# Fitting a minibinder to a DUF600 domain-containing protein

Let's begin with a phenylalanine. It sits on a helix of our target, a DUF600 domain-containing protein, and offers its aromatic ring to an approaching partner. The rest of the site takes in a strand, a second helix and several largely polar loops.

Here is the target: MNHFDNEFQKYLAELVETGFEFVNNNSEEVDAVYVIGLIETGYFYKVFYEINGYLVKSHKVNEVSDMQYAISPEIAFAMLNKGNQILGSIEELFKNDGREVPVMFKLVYHPKTDKFNSDFSYDKTFTHDKIKTAQDVYEEWFSQVEKLKS

And here is our starting design, a helical minibinder of 85 residues: PGIEDLTPEQLKQAEKLFLNFSQFGDGPEVRKAALPVVRKELTKRIEEIEDPDVREVARQLLDQYVASGGDPSAINRAFKEARGR

In silico complex, binder last:
């Protein structure tokens, strides 16, 4: 595997690890870690989880958990900032290798089975629209997953 | 200088900064709780900007963001309008 592939796989793992660390890498109750990354004008990194069978956003993990995760505004901010830094590294990696940079990264990690899925796309997700925001893209994906599990 | 006076490269620099920080709000209560942290960090990074035009526009945008209670909608709209010009 060449340098590009090794570095890219490392960054994808770091995006997931950053989200999983927020819930203490708790494979007992965390069924899935969902990560969305956008490289579109800037960086946008958000996560949501399946915990004890419930799909929840990062600020609501303690509503469905057997634990009390440390989710203060400072800790949540640090997670998002770290995710954005990793997206910056991915952008640089692709540009330095002369590759078109993907716009959207959707990653799903299942701690109990160690299964990992990734999906990338190059189409603009929100910048082409007068009203749509990166947050709307995240909300759309959350809703899509929620419907599939219902 | 205003946001409309920025070059495309300057506009990108400012937009990247605000996009990276404005994403924290998943609703009014989360935005309110996060606002002190976001304001503090944004202020720090804005003052580190070397380009004085970008720095001044970023200060203006941060003031608007704070006045809105941490609502990214006005900031997102400002960038979309400037980009369309």
């Amino acid at each position: 595997m060449n340098h590009f592939d090794n570095e890219f796989q490392k960054y994808l793992a770091e995006l997931v690890e950053t989200g999983f660390e927020f819930v203490n890498n708790n494979s007992e109750e965390v069924d899935a870690v969902y990560v969305i990354g956008l490289i579109e004008t800037g960086y946008f990194y958000k996560v949501f989880y399946e915990i004890n069978g419930y799909l929840v956003k990062s600020h609501k993990v303690n509503e469905v958990s057997d634990m009390q995760y440390a989710i203060s505004p400072e800790i949540a901010f640090a997670m998002l900032n770290k995710g954005n830094q990793i997206l910056g590294s991915i952008e640089e990696l692709f540009k330095n290798d002369g590759r078109e940079v993907p716009v959207m990264f959707k990653l799903v990690y299942h701690p109990k089975t160690d299964k990992f899925n990734s999906d990338f796309s190059y189409d603009k997700t929100f910048t082409h629209d007068k009203i749509k925001t990166a947050q709307d893209v995240y909300e759309e994906w959350f809703s899509q997953v929620e419907k599939l599990k219902s | 200088p205003g946001i409309e006076d920025l070059t495309p490269e300057q506009l990108k620099q400012a937009e990247k900064l605000f996009l990276n920080f404005s994403q924290f709000g998943d609703g009014p209560e989360v935005r309110k709780a996060a606002l002190p942290v976001v304001r503090k960090e944004l202020t720090k990074r804005i003052e580190e900007i070397e380009d004085p035009d970008v720095r001044e526009v970023a200060r203006q945008l941060l003031d608007q963001y704070v006045a809105s209670g941490g609502d990214p909608s006005a900031i997102n709209r400002a960038f979309k309008e400037a980009r369309g010009r």

Every complex we discuss is modelled, and every binding outcome is a prediction drawn from those models, with nothing measured.

Our phenylalanine is target F77, and binder residues F21, F24, V37 and E41 start out against it. The binder's first helix runs along target T41 to K46, while its fourth meets the target loop from F126 to T133. Each variant is made from the best design so far, which we call the parent, and is judged against it.

## 1. A34F

The predicted effect of A34F is favorable for binding. In the binder's second helix, the alanine only grazes target P73, whereas the phenylalanine rests against P73, A76 and F77. The ring probably fills a hydrophobic space that a methyl group leaves open. Elsewhere, binder Q23 gains hydrogen bonds to target N84 and the backbone of L80. We carry F34 forward.

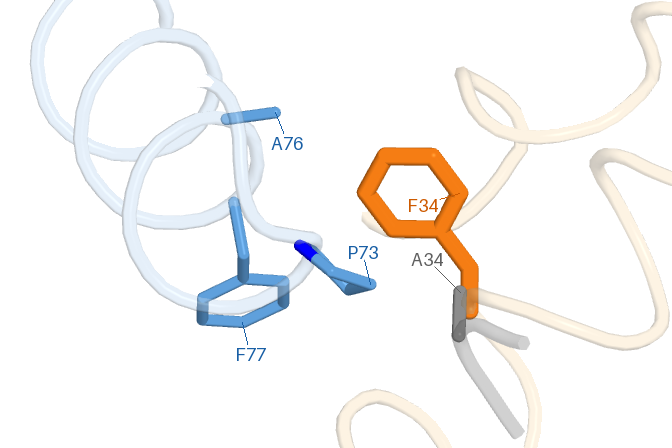
A34F beside target P73, A76 and F77, with the old side chain in gray, the new one in orange and target residues in blue. Each close-up shows one of several predicted models, with close polar atoms joined by dashes; only those that persist from model to model count as bonds in the text.

## 2. E15D, A33S and K80R

After E15D, A33S and K80R, predicted binding remains comparable. In the binder's first helix, D15 still lies against target T41, and in the second, S33 brushes target P73 just as the alanine does. In the fourth, R80 keeps the lysine's hydrogen bonds to the backbone of target D129 and K132, which suggests that either long, positive side chain can serve there. We keep the parent.

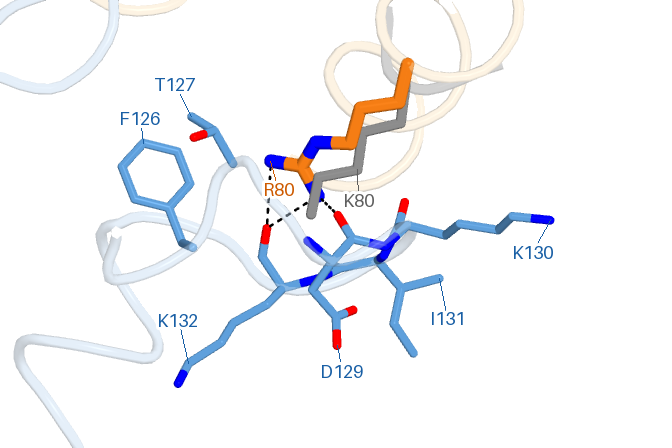
K80R beside the target loop, including D129, K130 and K132.

## 3. D26W and K80E

The variant with D26W and K80E shows a large loss of predicted affinity. In the parent, binder loop residue D26 forms salt bridges with target K46 and K57 and a hydrogen bond with Q135, while binder K80 bonds to the target's loop backbone. Tryptophan has no charge to pair with the lysines, and glutamate cannot donate hydrogen bonds to backbone carbonyls. Either could be responsible, and the variant has no reliable bound arrangement for us to inspect.

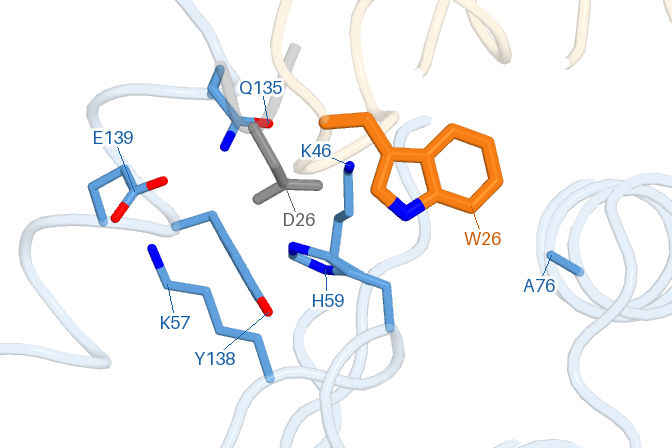
D26W with target residues including K46, K57, H59 and Q135.

## 4. N20Y

The short version for N20Y is that we expect worse binding. In the binder's first helix, N20 hydrogen-bonds to the backbone of target Y43 and, through its own backbone, to N84. The tyrosine instead lies against target F77, N81 and N84 and bonds to N81. Meanwhile, binder Q23 loses its packing on target K46 and its bond to the L80 backbone. The bulky ring may be making its contacts at its neighbour's expense.

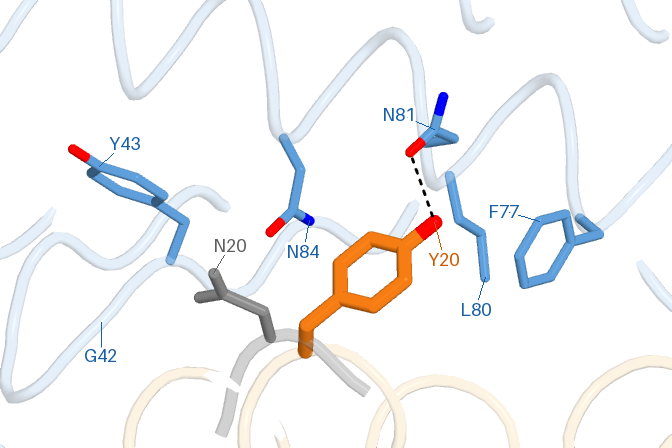
N20Y among target residues including Y43, F77, N81 and N84.

## 5. E15M, Q23G and F34N

Set against the parent, E15M, Q23G and F34N together are predicted to underperform by a wide margin. Glycine deletes the binder's Q23 side chain, which nestles against target F44, K46 and L80 and bonds to N84 and the backbone of Y45 and L80. Asparagine replaces the ring at binder position 34 with a polar group, and methionine alters a residue that touches target T41. The binder can no longer be placed with confidence, and we cannot divide the blame.

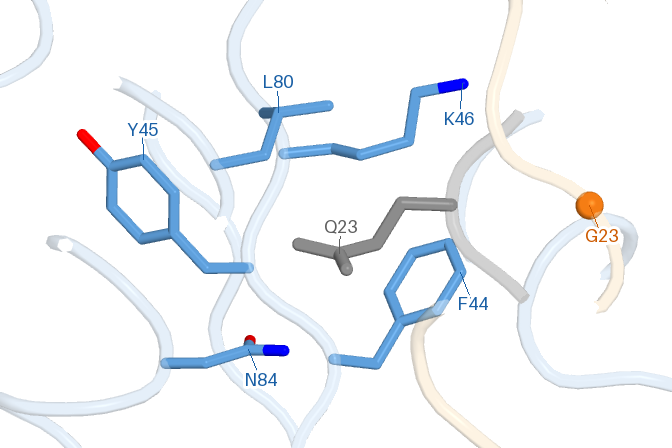
Q23G, with the variant laid onto the parent's pose, beside target F44, Y45, K46, L80 and N84.

## 6. E15R, F34D and R83N

In the variant with E15R, F34D and R83N, predicted recognition of the target is far poorer. Again, no trustworthy complex emerges. In the parent, binder E15 touches only target T41, and binder R83 has no lasting contact. That makes F34D the natural suspect, since it would put a charge against the nonpolar target P73, A76 and F77, but this variant does not isolate it.

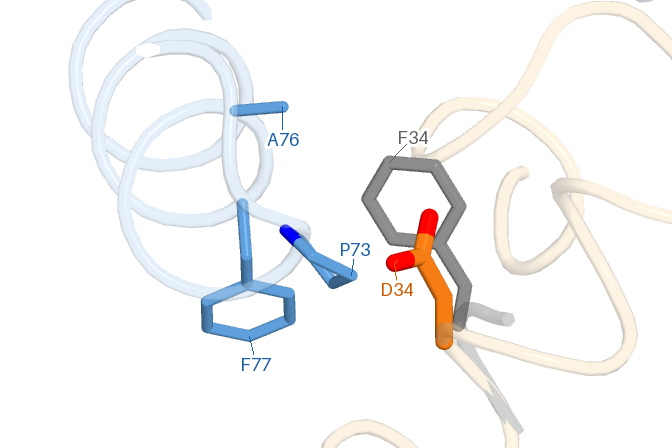
F34D, with the variant laid onto the parent's pose, beside target P73, A76 and F77.

## 7. V30I, R45K and S73V

The computed effect of V30I, R45K and S73V is unfavorable for binding. In the binder's second helix, I30 leans on target H59 as the valine does, but K45 loses the arginine's hydrogen bond to target N81, perhaps because lysine has less reach. In the fourth helix, V73 gives up a faint touch on target T133. The lost bond to N81 is a plausible cause, though binder Q23 also loses its bond to the backbone of target L80.

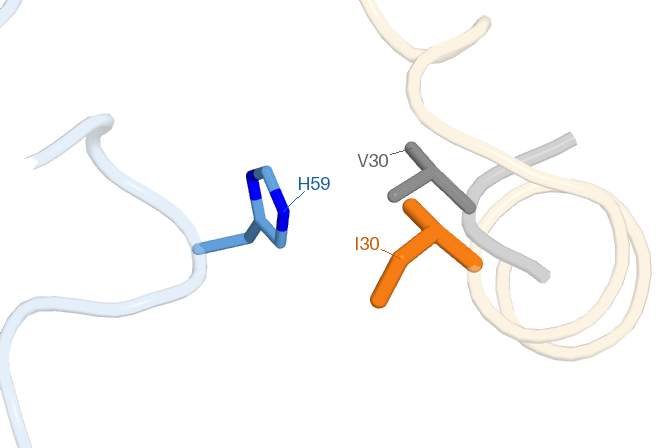
V30I beside target H59.

## 8. F21Y and D26F

After F21Y and D26F, modelled binding deteriorates. In the binder's first helix, Y21 stays against target F77 and adds a hydrogen bond to N81. Binder F26 still touches target H59, but the salt bridges to K46 and K57 are gone, as is the bond to Q135. It seems that whatever the new hydroxyl offers does not pay for the missing carboxylate.

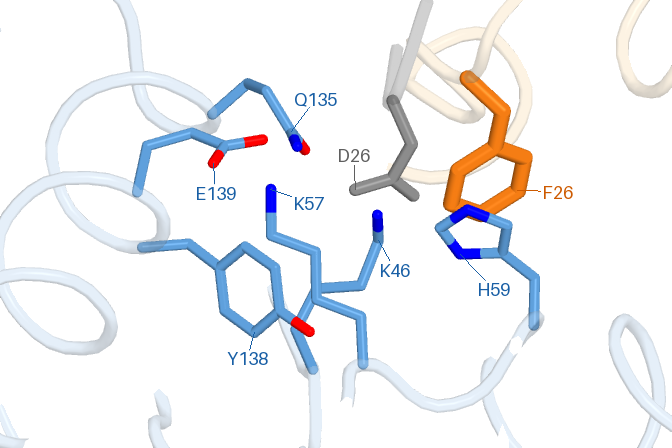
D26F with target residues including K46, K57, H59 and Q135.

## 9. D26H

The variant D26H gives a large loss of predicted affinity. This time the binder's aspartate is changed alone, and that is enough to leave the complex without a dependable pose. Histidine is polar, but it offers no negative charge to target K46 and K57. We can infer that this charge pairing matters, even with the like-charged target E139 nearby, and that fits the tryptophan and phenylalanine variants too.

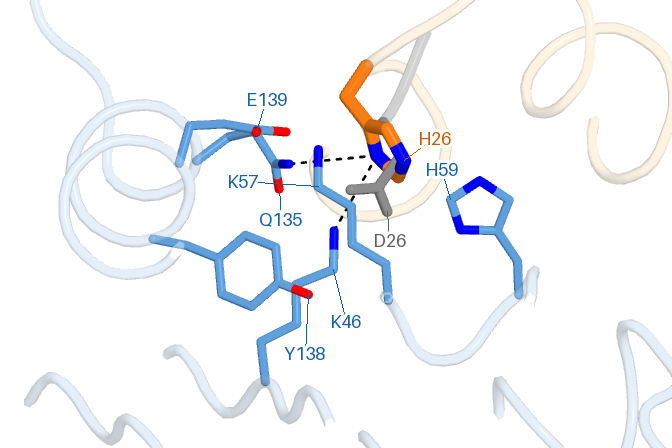
D26H with target residues including K46, K57, Q135 and E139.

## 10. G27S, V30E and L42F

The short version for G27S, V30E and L42F is that we expect much better binding. In the binder's second helix, E30 keeps the valine's packing on target H59 and adds a hydrogen bond to it. Binder F42 reaches target F77, where the leucine has no steady contact. Binder loop position 27 stays clear of the target before and after.

Around them, binder D26 gains a hydrogen bond to target Y138, and binder Q23 gains one to the backbone of target Y43, while binder N20 loses its bonds. The new polar and aromatic contacts may both help, although we cannot credit any single change. All three join F34 in the new parent.

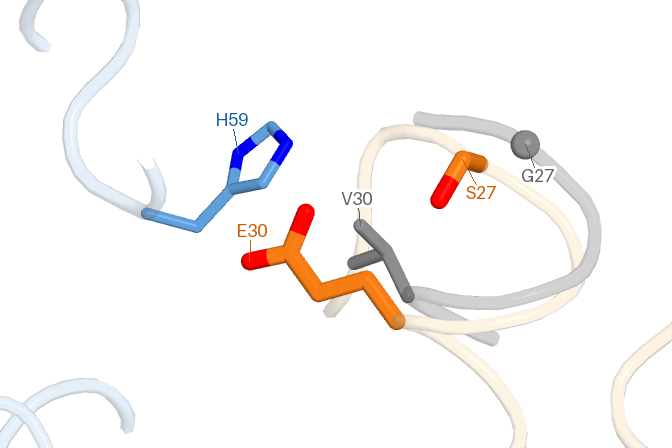
V30E and G27S with target H59.

## 11. F34A

Set against this parent, F34A is predicted to fall far short. Back at alanine, binder position 34 leaves target A76 and F77 and scarcely reaches P73. Binder D26 also loses hold of target Y138. The ring at 34 thus appears to remain important even with binder F42 on the same target helix.

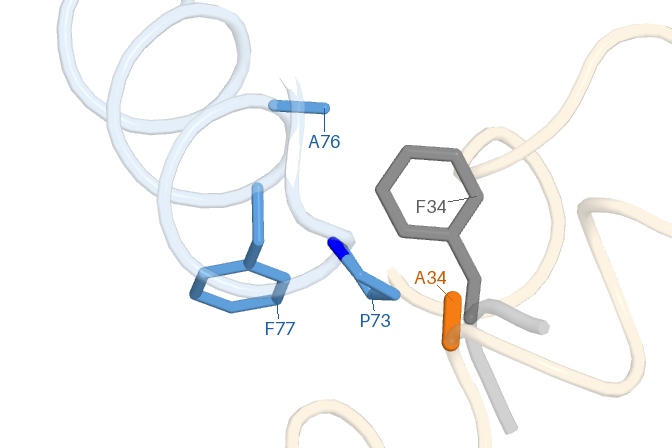
F34A beside target P73, A76 and F77.

## 12. V66I and S68A

In the variant with V66I and S68A, predicted recognition of the target is better. Both positions lie in the binder's third helix, and neither engages the target before or after. The only contact difference is that binder V38 comes away from target F77, so the contacts do not explain the gain. Alanine's preference for helices might steady the fold, but that is conjecture. We carry both changes forward.

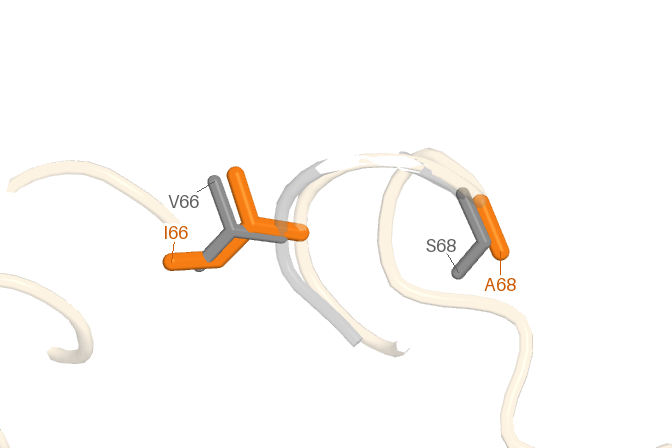
V66I and S68A, with no target residue near enough to be drawn.

## 13. E15D and G69D

The predicted effect of E15D and G69D is neutral for binding. Binder D15 keeps the glutamate's contact with target T41, and binder loop position 69 has no stable contact as either residue. Binder L19 slips off target T41 at no evident cost. The parent stays.

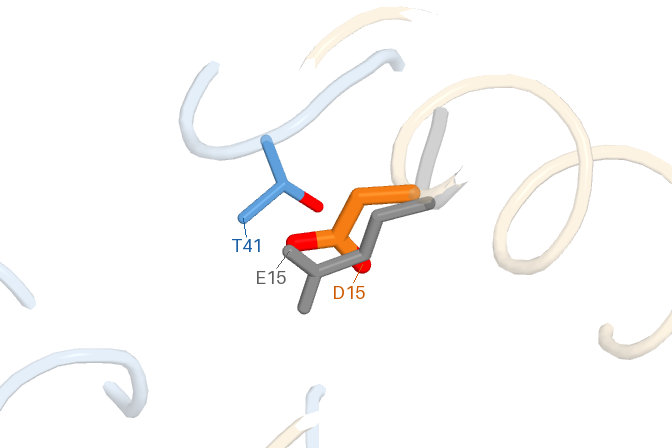
E15D beside target T41.

## 14. E30A, F42L and R45M

After E30A, F42L and R45M, computed binding deteriorates sharply. All lie in the binder's second helix. A30 lets go of target H59, L42 no longer reaches target F77, and M45 trades the hydrogen bond to target N81 for glancing contact with F77 and N81. This supports the idea that these side chains matter as a group, without telling us which matters most.

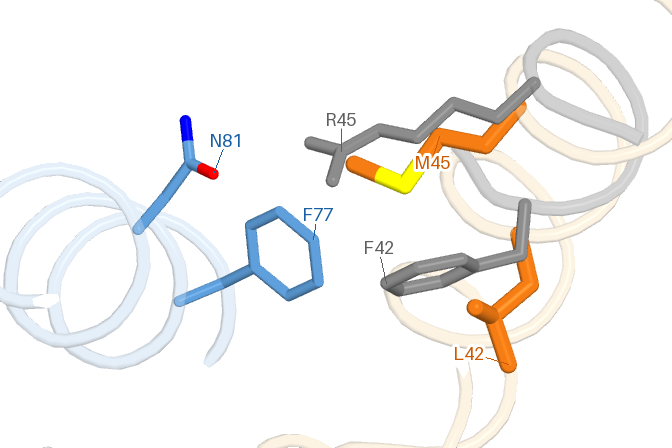
R45M and F42L with target F77 and N81.

## 15. E15D

The variant with E15D alone comes out about level in predicted affinity. The shorter acid now only skims target T41, and binder L19 loses its contact there as well. Together with the other variants carrying D15, this suggests that close packing on target T41 contributes little, and we stay with the parent.

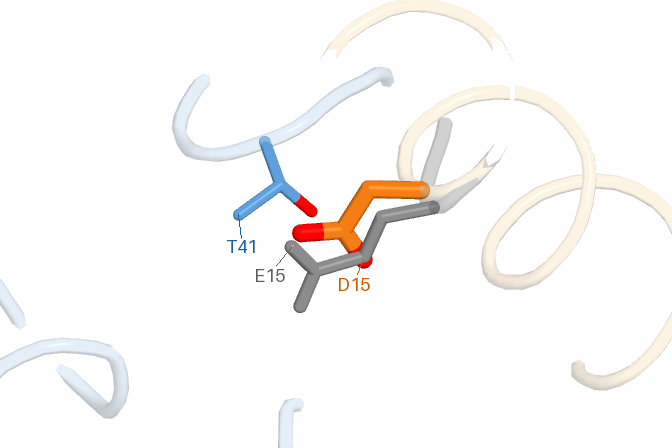
E15D next to target T41.

## 16. R45L and K80S

The short version for R45L and K80S is that we expect much worse binding. Binder L45 cannot make the arginine's hydrogen bond to target N81. In this parent, binder K80 bonds to the backbone of target F126, D129 and K132 and rests on K130 and I131, whereas the short serine bonds to and touches only K130. Loosening the second and fourth helices at once may account for the size of the drop.

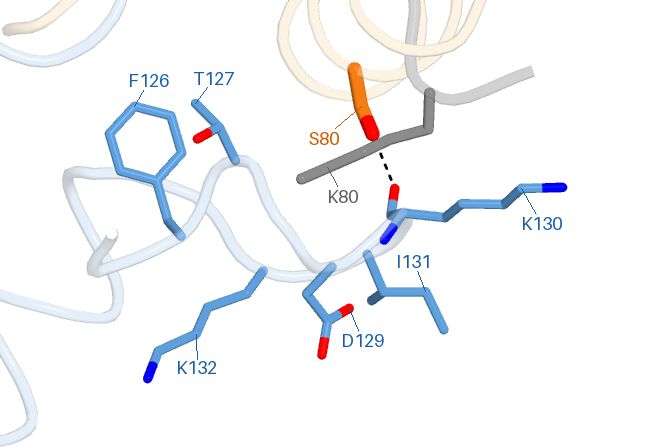
K80S beside the target loop, including F126, D129, K130 and K132.

## 17. K80V

Set against the parent, K80V is predicted to underperform. The valine still touches target K130, but the hydrogen bonds to the loop backbone disappear. That loop apparently prefers a long hydrogen-bond donor, which agrees with the tolerance for arginine. The loss is smaller than with R45L and K80S, hinting at a role for binder R45, though valine and serine are not equivalent.

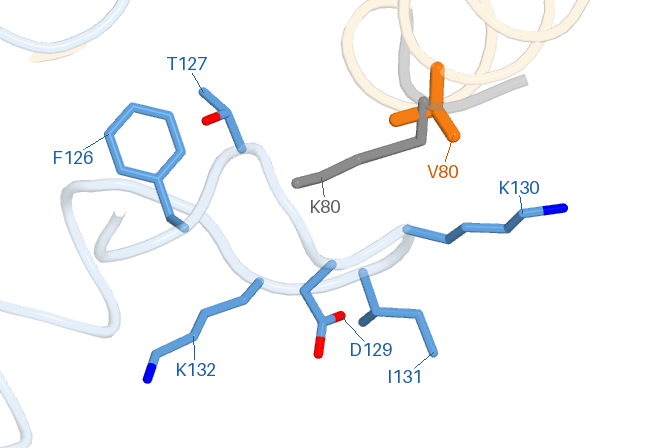
K80V beside the target loop, including F126, D129, K130 and K132.

## 18. F34S

In the F34S variant, predicted recognition of the target is far poorer. Like alanine, the serine makes only a passing contact with target P73 and misses A76 and F77. Since a small polar residue and a small nonpolar one fare alike, the likely cause is the missing hydrophobic bulk.

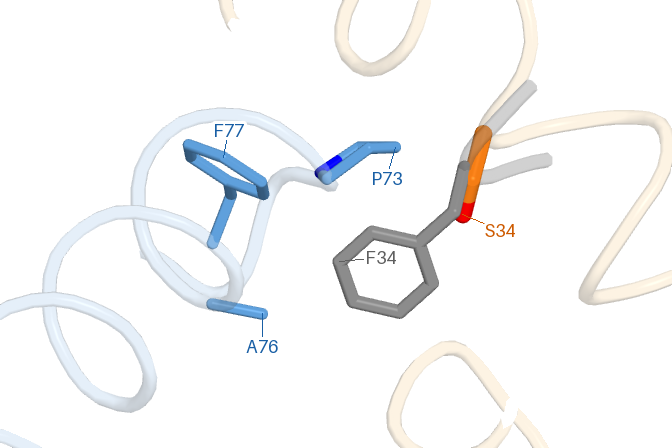
F34S beside target P73, A76 and F77.

## What this target wants

Our best design is variant 12, which carries G27S, V30E, A34F, L42F, V66I and S68A. It is predicted to bind far better than the starting design, and its interface is modelled with confidence.

Here is its sequence: PGIEDLTPEQLKQAEKLFLNFSQFGDSPEERKAFLPVVRKEFTKRIEEIEDPDVREVARQLLDQYIAAGGDPSAINRAFKEARGR

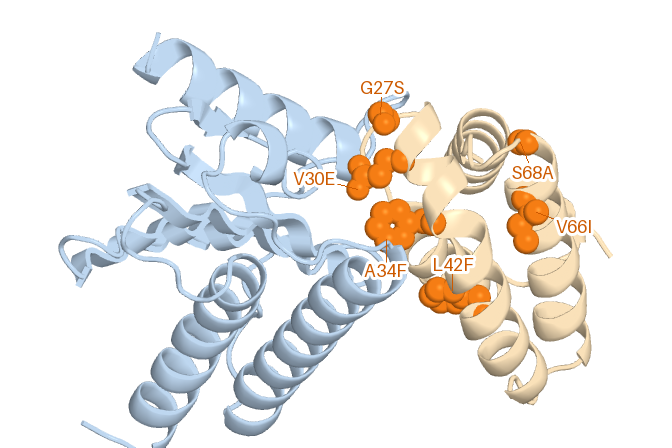
The whole final complex, with the target in pale blue, the binder in pale orange and the side chains that differ from the start as orange spheres.

We end where we began, at target F77. The predictions favor a large hydrophobic ring at binder position 34, covering target P73, A76 and F77. They also favor aspartate at binder position 26, facing target K46, K57, Q135 and Y138, and a long, positive donor at binder position 80, reaching the backbone of the target loop. Single changes support each of these.

With less certainty, because the evidence comes from combined changes, they favor binder Q23 against the target's strand, glutamate at 30 for target H59, phenylalanine at 42 for target F77, and arginine at 45 for target N81. Binder I66 and A68 help as a pair without any steady target contact, and binder position 15 accepts either acid.

As for what to avoid in the binder, the predictions argue against small or polar residues at 34, losing the negative charge at 26, a short side chain at 80, and a bulky tyrosine at 20. On this surface they favor added packing around the phenylalanine, provided the main charged and polar anchors stay in place.